Substitutions in a minibinder against the co-chaperonin GroES

The binder covers a surface of bacterial GroES made up of the N-terminal segment, neighbouring strands, a loop bearing a tyrosine and a short acidic helical turn. The binder has 74 residues and meets this surface with two helices and adjoining loops. All structures and binding effects described here are inferred by computation, and none is measured.

Target sequence: MNFQPLGKRVLVERVEETKTTASGIIIPDNAKEKPLSGEVKAVGPEVEGVKTGDKVVFAKYGGTEINLDDKTYLVLNIDDVLGVIK

Starting binder: SEALFSPLLRRDRAELRALQAQIIGEFQARVRANPSGEPSPEDFREFSRRNDEADPFLRRFQRRLAEEEARAAQ

Here is the predicted structure of the unmutated complex.
Amino acid sequence: MNFQPLGKRVLVERVEETKTTASGIIIPDNAKEKPLSGEVKAVGPEVEGVKTGDKVVFAKYGGTEINLDDKTYLVLNIDDVLGVIK
Amino acid sequence: SEALFSPLLRRDRAELRALQAQIIGEFQARVRANPSGEPSPEDFREFSRRNDEADPFLRRFQRRLAEEEARAAQ
């Protein structure tokens, strides 16, 4: 399914928080606060300052989760985007 | 965590979650009804309109969450 947000909304895929050390040991999630971040997959026509491929940080409980082709995405209003990591 | 929410905040979160699930279900049902199996421009407009209707509920929840967190920090 092709998903195109409208207005000032963006489609975001949450970043999986699995971190491998240089030795290949995976750090357990309970040792680290999970970030509210993800990669922008699509942007609505009224969105400024954020583009596809950007990494964004967003508000707690922001947006609506949607399953598209067995992947979970988040549809966020740009007002819930707190920052962009370029 | 939601397990730590006050009863009022937990209720507001549950109501918001149910509304969001309804909006997603409506969108998916519309897409399934299309001969192409793809969303139409009208399906996206309706989804957007429904999310606009839900935004005040999300904003109220976020505001109340922030108020409870501030009180807990005092």
């Amino acid at each position: 399914m092709n998903f195109q947000p409208l207005g000032k909304r963006v489609l975001v895929e949450r970043v999986e928080e699995t971190k491998t050390t240089a030795s290949g040991i995976i750090i357990p999630d309970n040792a680290k606060e999970k970030p509210l971040s993800g990669e922008v997959k699509a942007v609505g026509p009224e969105v400024e300052g954020v583009k596809t491929g950007d990494k964004v940080v967003f508000a707690k409980y922001g947006g609506t989760e949607i399953n598209l082709d067995d992947k979970t995405y988040l549809v966020l209003n740009i007002d819930d985007v707190l920052g962009v990591i370029k | 965590s939601e397990a730590l929410f006050s009863p009022l905040l937990r209720r507001d979160r549950a109501e918001l979650r149910a509304l969001q699930a309804q909006i997603i279900g409506e969108f998916q049902a519309r897409v399934r009804a299309n001969p192409s199996g793809e969303p139409s421009p009208e399906d996206f407009r309706e989804f957007s309109r429904r999310n606009d209707e839900a935004d005040p509920f999300l904003r109220r929840f976020q505001r109340r969450l922030a108020e409870e967190e501030a009180r807990a920090a005092q």

Changing serine 1 to valine gives a variant predicted to bind far worse than the starting design. The serine, at the tip of the binder's opening loop, only grazes target Tyr61. The variant cannot be placed reliably on GroES, which so slight a contact does not explain.

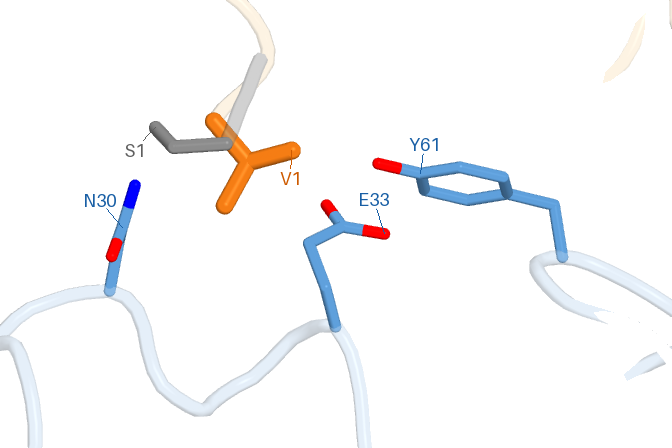
Serine 1 to valine, with the old side chain gray, the new one orange, and target Asn30, Glu33 and Tyr61 blue. Only one of the repeated predictions is pictured each time, with dashes for its possible hydrogen bonds; the text counts only contacts that most of the models share.

Swapping phenylalanine 47 to isoleucine is expected to leave a much weaker binder. The ring projects from the second helix against target Phe3 and Val75, and the variant has no dependable binding mode. A shorter, branched side chain may be unable to span these hydrophobic residues.

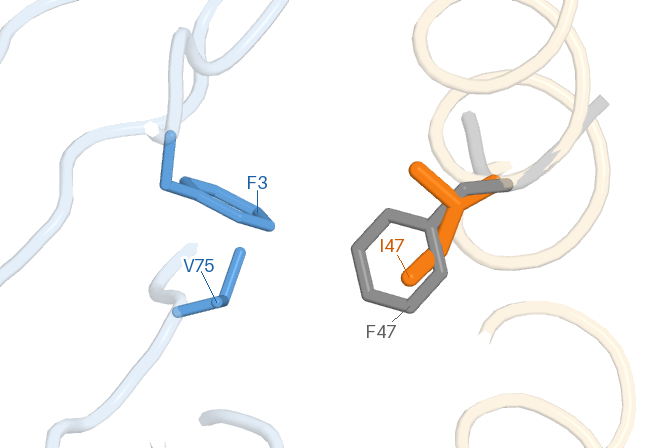
Phenylalanine 47 to isoleucine, laid onto the earlier design's pose, with target Phe3 and Val75.

In silico, glutamate 38 to arginine with leucine 58 to phenylalanine should sharply lower affinity. Binder Glu38, in the loop between the helices, brushes target Met1 and Asn2, while Leu58 in the second helix lightly meets target Tyr61, Gly63 and Asp80. The modelled complex becomes uncertain, and the effects of charge reversal and added bulk cannot be separated.

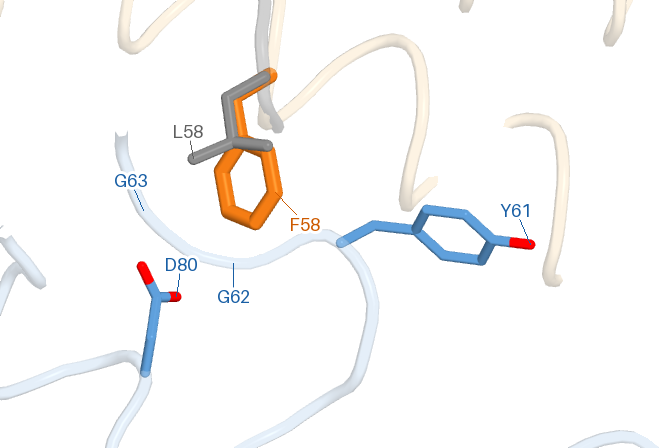
Leucine 58 to phenylalanine, with target Tyr61, Gly62, Gly63 and Asp80.

Between the starting design and the arginine 13 to leucine variant, the better predicted binder is the variant, which becomes the best design so far. Both side chains pack from the first helix against target Tyr61, but leucine may suit the ring better because it brings no charge. Binder Glu2 also gains a hydrogen bond to that tyrosine.

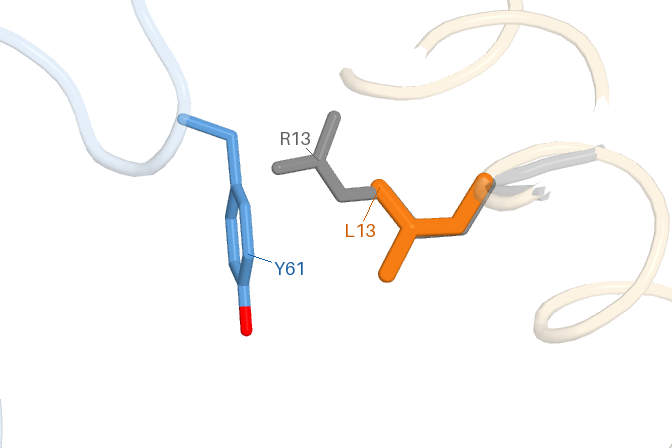
Arginine 13 to leucine, with target Tyr61.

Adding phenylalanine 44 to leucine and alanine 72 to arginine is expected to strengthen binding, and both second-helix substitutions are carried forward. Binder Leu44 keeps the packing against target Phe3 and Leu6 but not Gln4. Binder Arg72 just reaches target Asn30 and Ala31, where alanine had no lasting contact. Elsewhere, binder Ser1 and Phe5 engage target Glu33 and binder Ile24 meets target Glu65, while binder Asn51 loses its backbone hydrogen bond to target Arg9. Neither substitution can be credited alone.

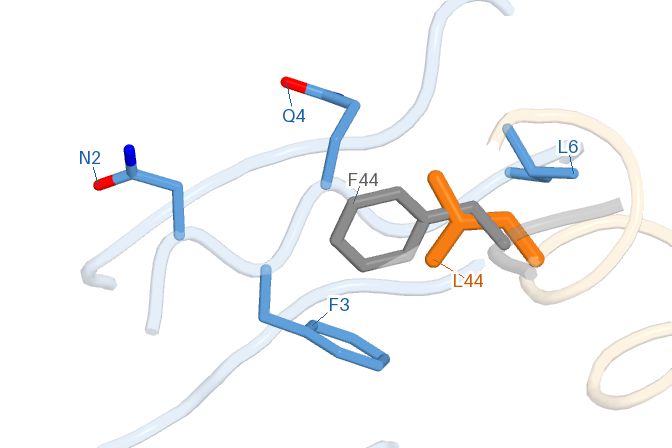
Phenylalanine 44 to leucine, with target Asn2, Phe3, Gln4 and Leu6.

By computation, phenylalanine 47 to tyrosine with leucine 65 to phenylalanine should greatly reduce affinity. In the best design so far, binder Phe47 rests on target Phe3 and Val75, and binder Leu65 on target Glu33 and Tyr61. The variant finds no convincing placement. A hydroxyl in a hydrophobic patch or crowding by the new ring could be responsible.

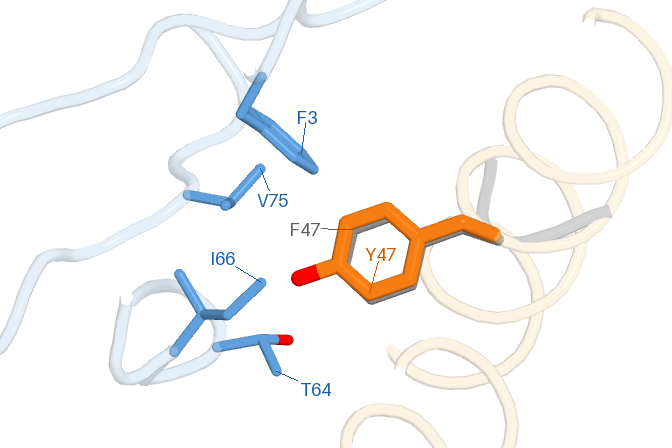
Phenylalanine 47 to tyrosine, laid onto the earlier design's pose, with target Phe3, Thr64, Ile66 and Val75.

Against a variant combining arginine 59 to tryptophan and phenylalanine 61 to isoleucine, the best design so far is predicted to bind far better. These second-helix substitutions remove the charge that pairs with target Asp80 and the ring that lies against target Tyr61. Either loss could matter, and the variant's position is too uncertain to assign new contacts.

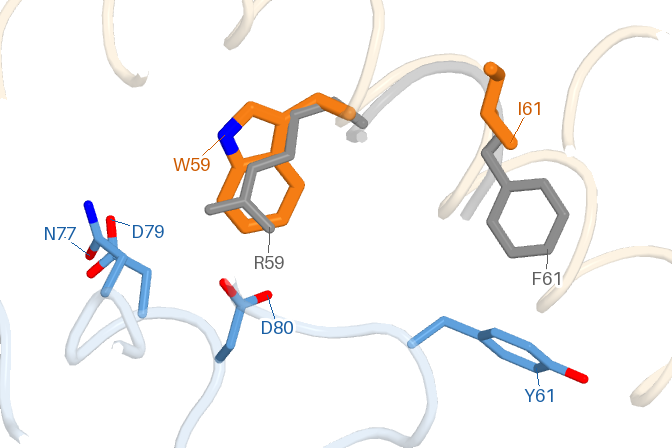
Arginine 59 to tryptophan and phenylalanine 61 to isoleucine, laid onto the earlier design's pose, with target Tyr61, Asn77, Asp79 and Asp80.

Swapping leucine 4 to glycine and serine 48 to alanine is expected to leave a weaker binder. In the opening loop, glycine gives up faint contacts with target Asn30 and Ala31. In the second helix, alanine still meets target Leu6 but lacks the hydroxyl that bonds to target Arg9. The cost may come from that missing bond, a more flexible loop, or both.

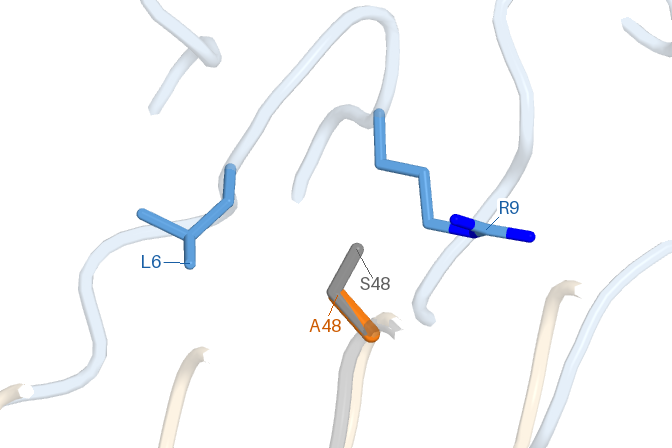
Serine 48 to alanine, with target Leu6 and Arg9.

In silico, isoleucine 24 to alanine should raise affinity, and this substitution is kept. Isoleucine in the first helix presses against target Thr64, Glu65 and Ile66, which alanine only skims. Binder Phe47 now packs against target Thr64 and Ile66, suggesting that the smaller residue lets the ring settle onto this strand. The gain comes despite lost contacts with target Glu33 and lost packing between binder Gln20 and target Thr64.

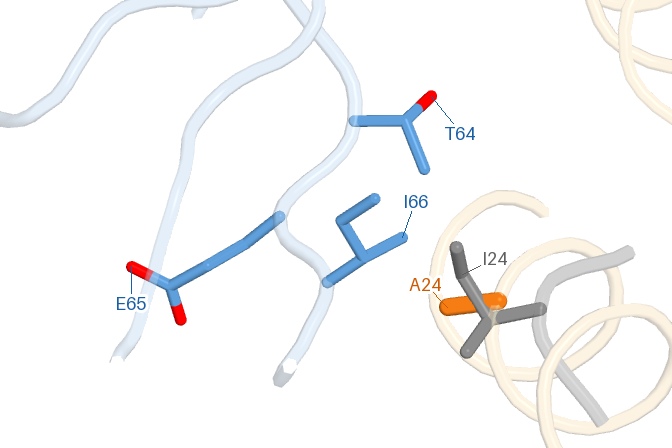
Isoleucine 24 to alanine, with target Thr64, Glu65 and Ile66.

Of the best design so far and the arginine 45 to isoleucine variant, neither is the better predicted binder, so arginine stays. This second-helix position loosens its contact with target Leu6, while binder Ser1, Phe5 and Leu65 pick up target Glu33, possibly in compensation.

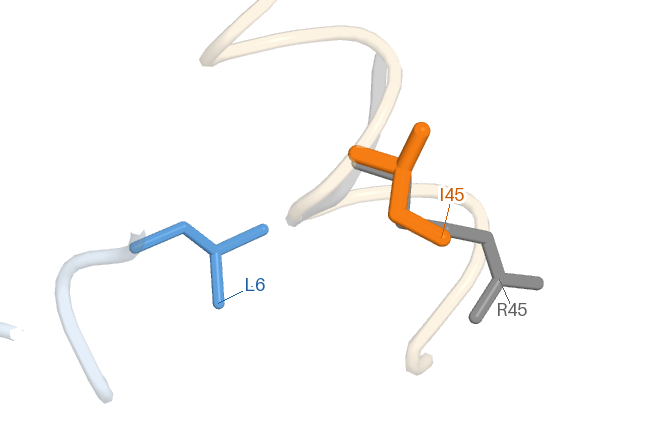
Arginine 45 to isoleucine, with target Leu6.

Changing glutamine 20 to phenylalanine is expected to leave an about equally good binder, and it is not retained. The first helix trades a hydrogen bond to the backbone of target Gly63 for packing against Gly63 and Thr64. Contacts with target Arg9 and Asn77 are added, but binder Glu2 loses its hydrogen bond to target Tyr61. The exchanges appear to balance.

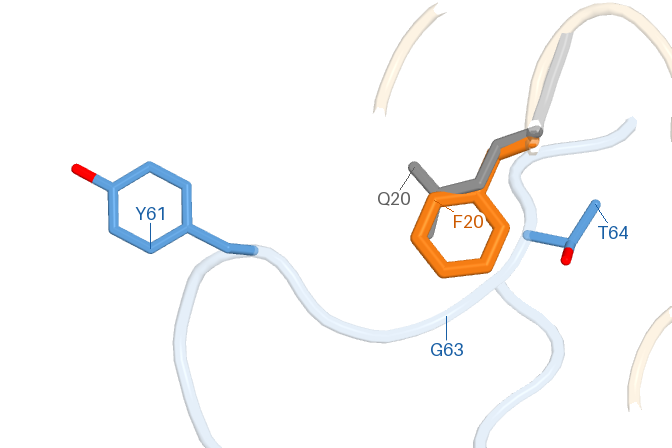
Glutamine 20 to phenylalanine, with target Tyr61, Gly63 and Thr64.

By computation, arginine 17 to methionine with leucine 58 to phenylalanine should hardly alter affinity, and neither is kept. Methionine in the first helix drops a marginal contact with target Tyr61. Binder Phe58 extends leucine's packing on target Gly62 to Tyr61 and Asp80, but binder Leu65 and Gln62 lose their respective interactions with those two residues. This tolerance of Phe58 points to binder Arg38 as the earlier liability, although the backgrounds differ.

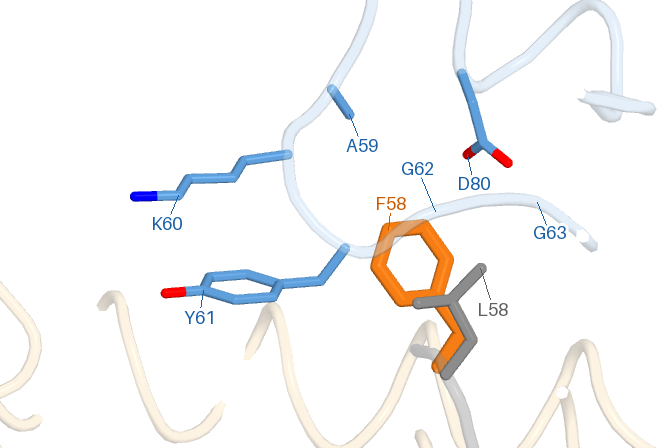
Leucine 58 to phenylalanine, with target Ala59 through Gly63 and Asp80.

Compared with the phenylalanine 47 to valine variant, the best design so far is by far the better predicted binder. The ring touches target Phe3, Thr64, Ile66 and Val75, whereas valine makes no persistent contact and is probably too short for this patch. Binder Glu38 also loses its hydrogen bond to the backbone of target Asn2.

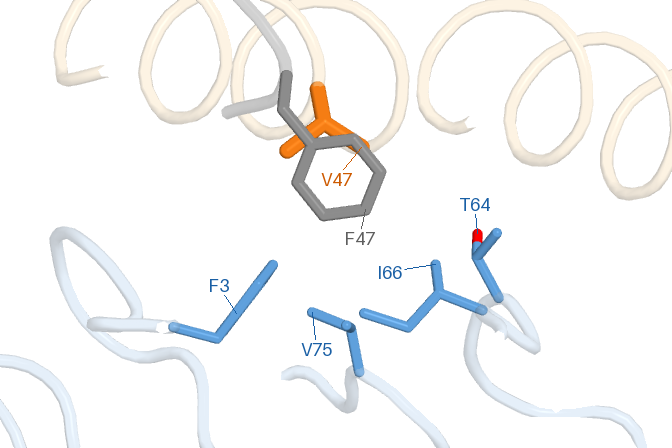
Phenylalanine 47 to valine, with target Phe3, Thr64, Ile66 and Val75.

Swapping glutamine 62 to isoleucine is expected to weaken binding. The amide reaches from the second helix to hydrogen bond with target Asp80, while isoleucine merely brushes target Tyr61. Depriving the carboxylate of a partner probably outweighs a new bond from the backbone of binder Ser1 to target Glu33.

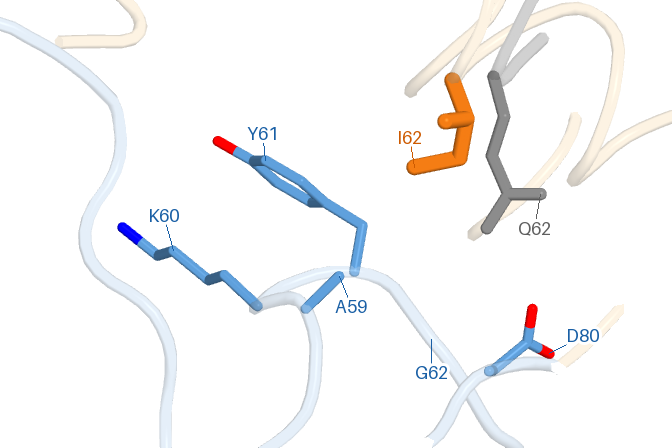
Glutamine 62 to isoleucine, with target Ala59 through Gly62 and Asp80.

In silico, arginine 45 to valine should leave affinity about unchanged, and arginine again stays. As with isoleucine, contact with target Leu6 fades while contacts with target Glu33 return. The binder does not appear to depend on a long, charged side chain here.

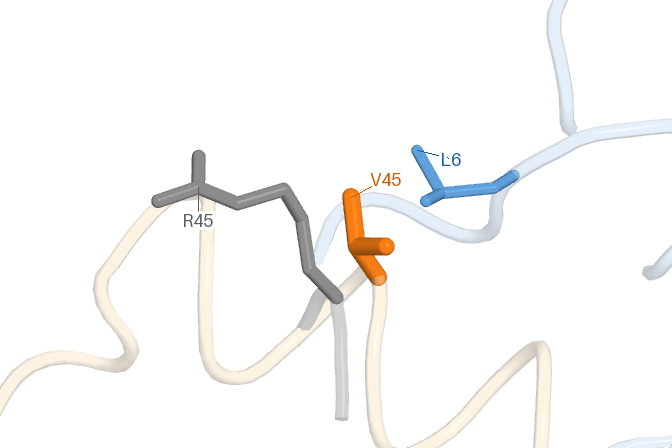
Arginine 45 to valine, with target Leu6.

A variant with phenylalanine 5 to tryptophan and leucine 58 to threonine is predicted to bind less well than the best design so far. Tryptophan in the opening loop preserves packing against target Tyr61, though binder Glu2 loses its own. Threonine only grazes target Gly62, where leucine sat more closely. New hydrogen bonds form to target Asn77 and the Tyr61 backbone, but poorer nonpolar coverage of this loop, from either substitution, may outweigh them.

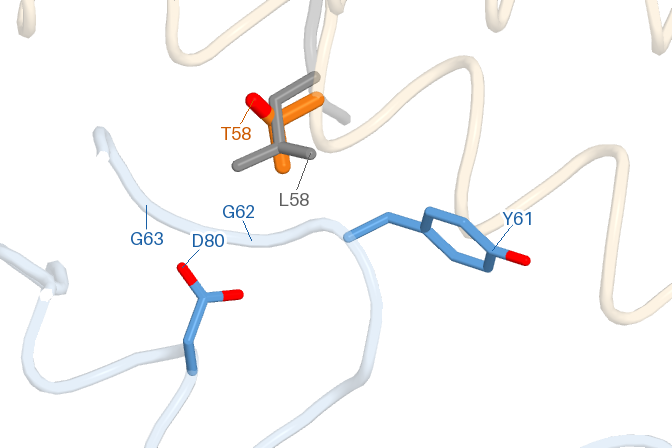
Leucine 58 to threonine, with target Tyr61, Gly62, Gly63 and Asp80.

The best design overall carries arginine 13 to leucine, isoleucine 24 to alanine, phenylalanine 44 to leucine and alanine 72 to arginine. It is predicted to bind far better than the starting design, and its interface is modelled with confidence.

Final binder: SEALFSPLLRRDLAELRALQAQIAGEFQARVRANPSGEPSPEDLREFSRRNDEADPFLRRFQRRLAEEEARRAQ

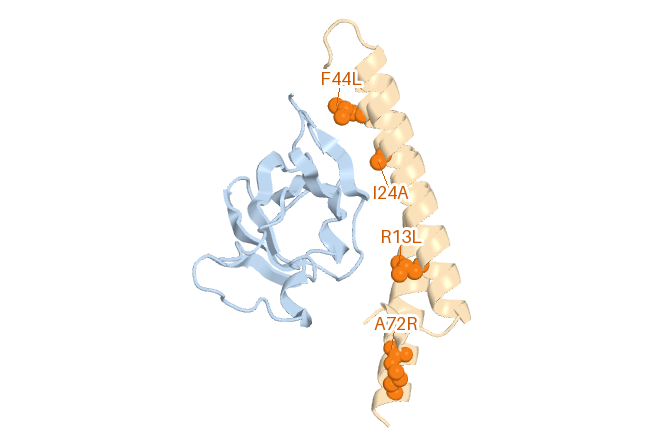
The final complex, with the target pale blue, the binder pale orange and side chains that differ from the start as orange spheres.

The predictions favor a binder that covers two nonpolar areas of GroES. The patch around target Phe3, Leu6, Ile66 and Val75 takes phenylalanine at binder position 47, accompanied by a small residue at 24 and by Phe27 and Leu44, the last tested only together with Arg72. Target Tyr61 is surrounded by binder Phe5, Leu13, Phe61 and Leu65, with leucine preferred to arginine at 13.

Between these areas, the favored design keeps polar partners: binder Asp52 and Asp55 for target Arg9, and binder Arg59 and Gln62 for target Asp80. Binder positions 20 and 45 tolerate the replacements tried. The predictions disfavor isoleucine or valine at 47, isoleucine at 62 and, for unclear reasons, valine at 1. Tyrosine at 47, arginine at 38 and the other substitutions seen only in unfavorable pairs warrant caution, although their individual effects are unresolved.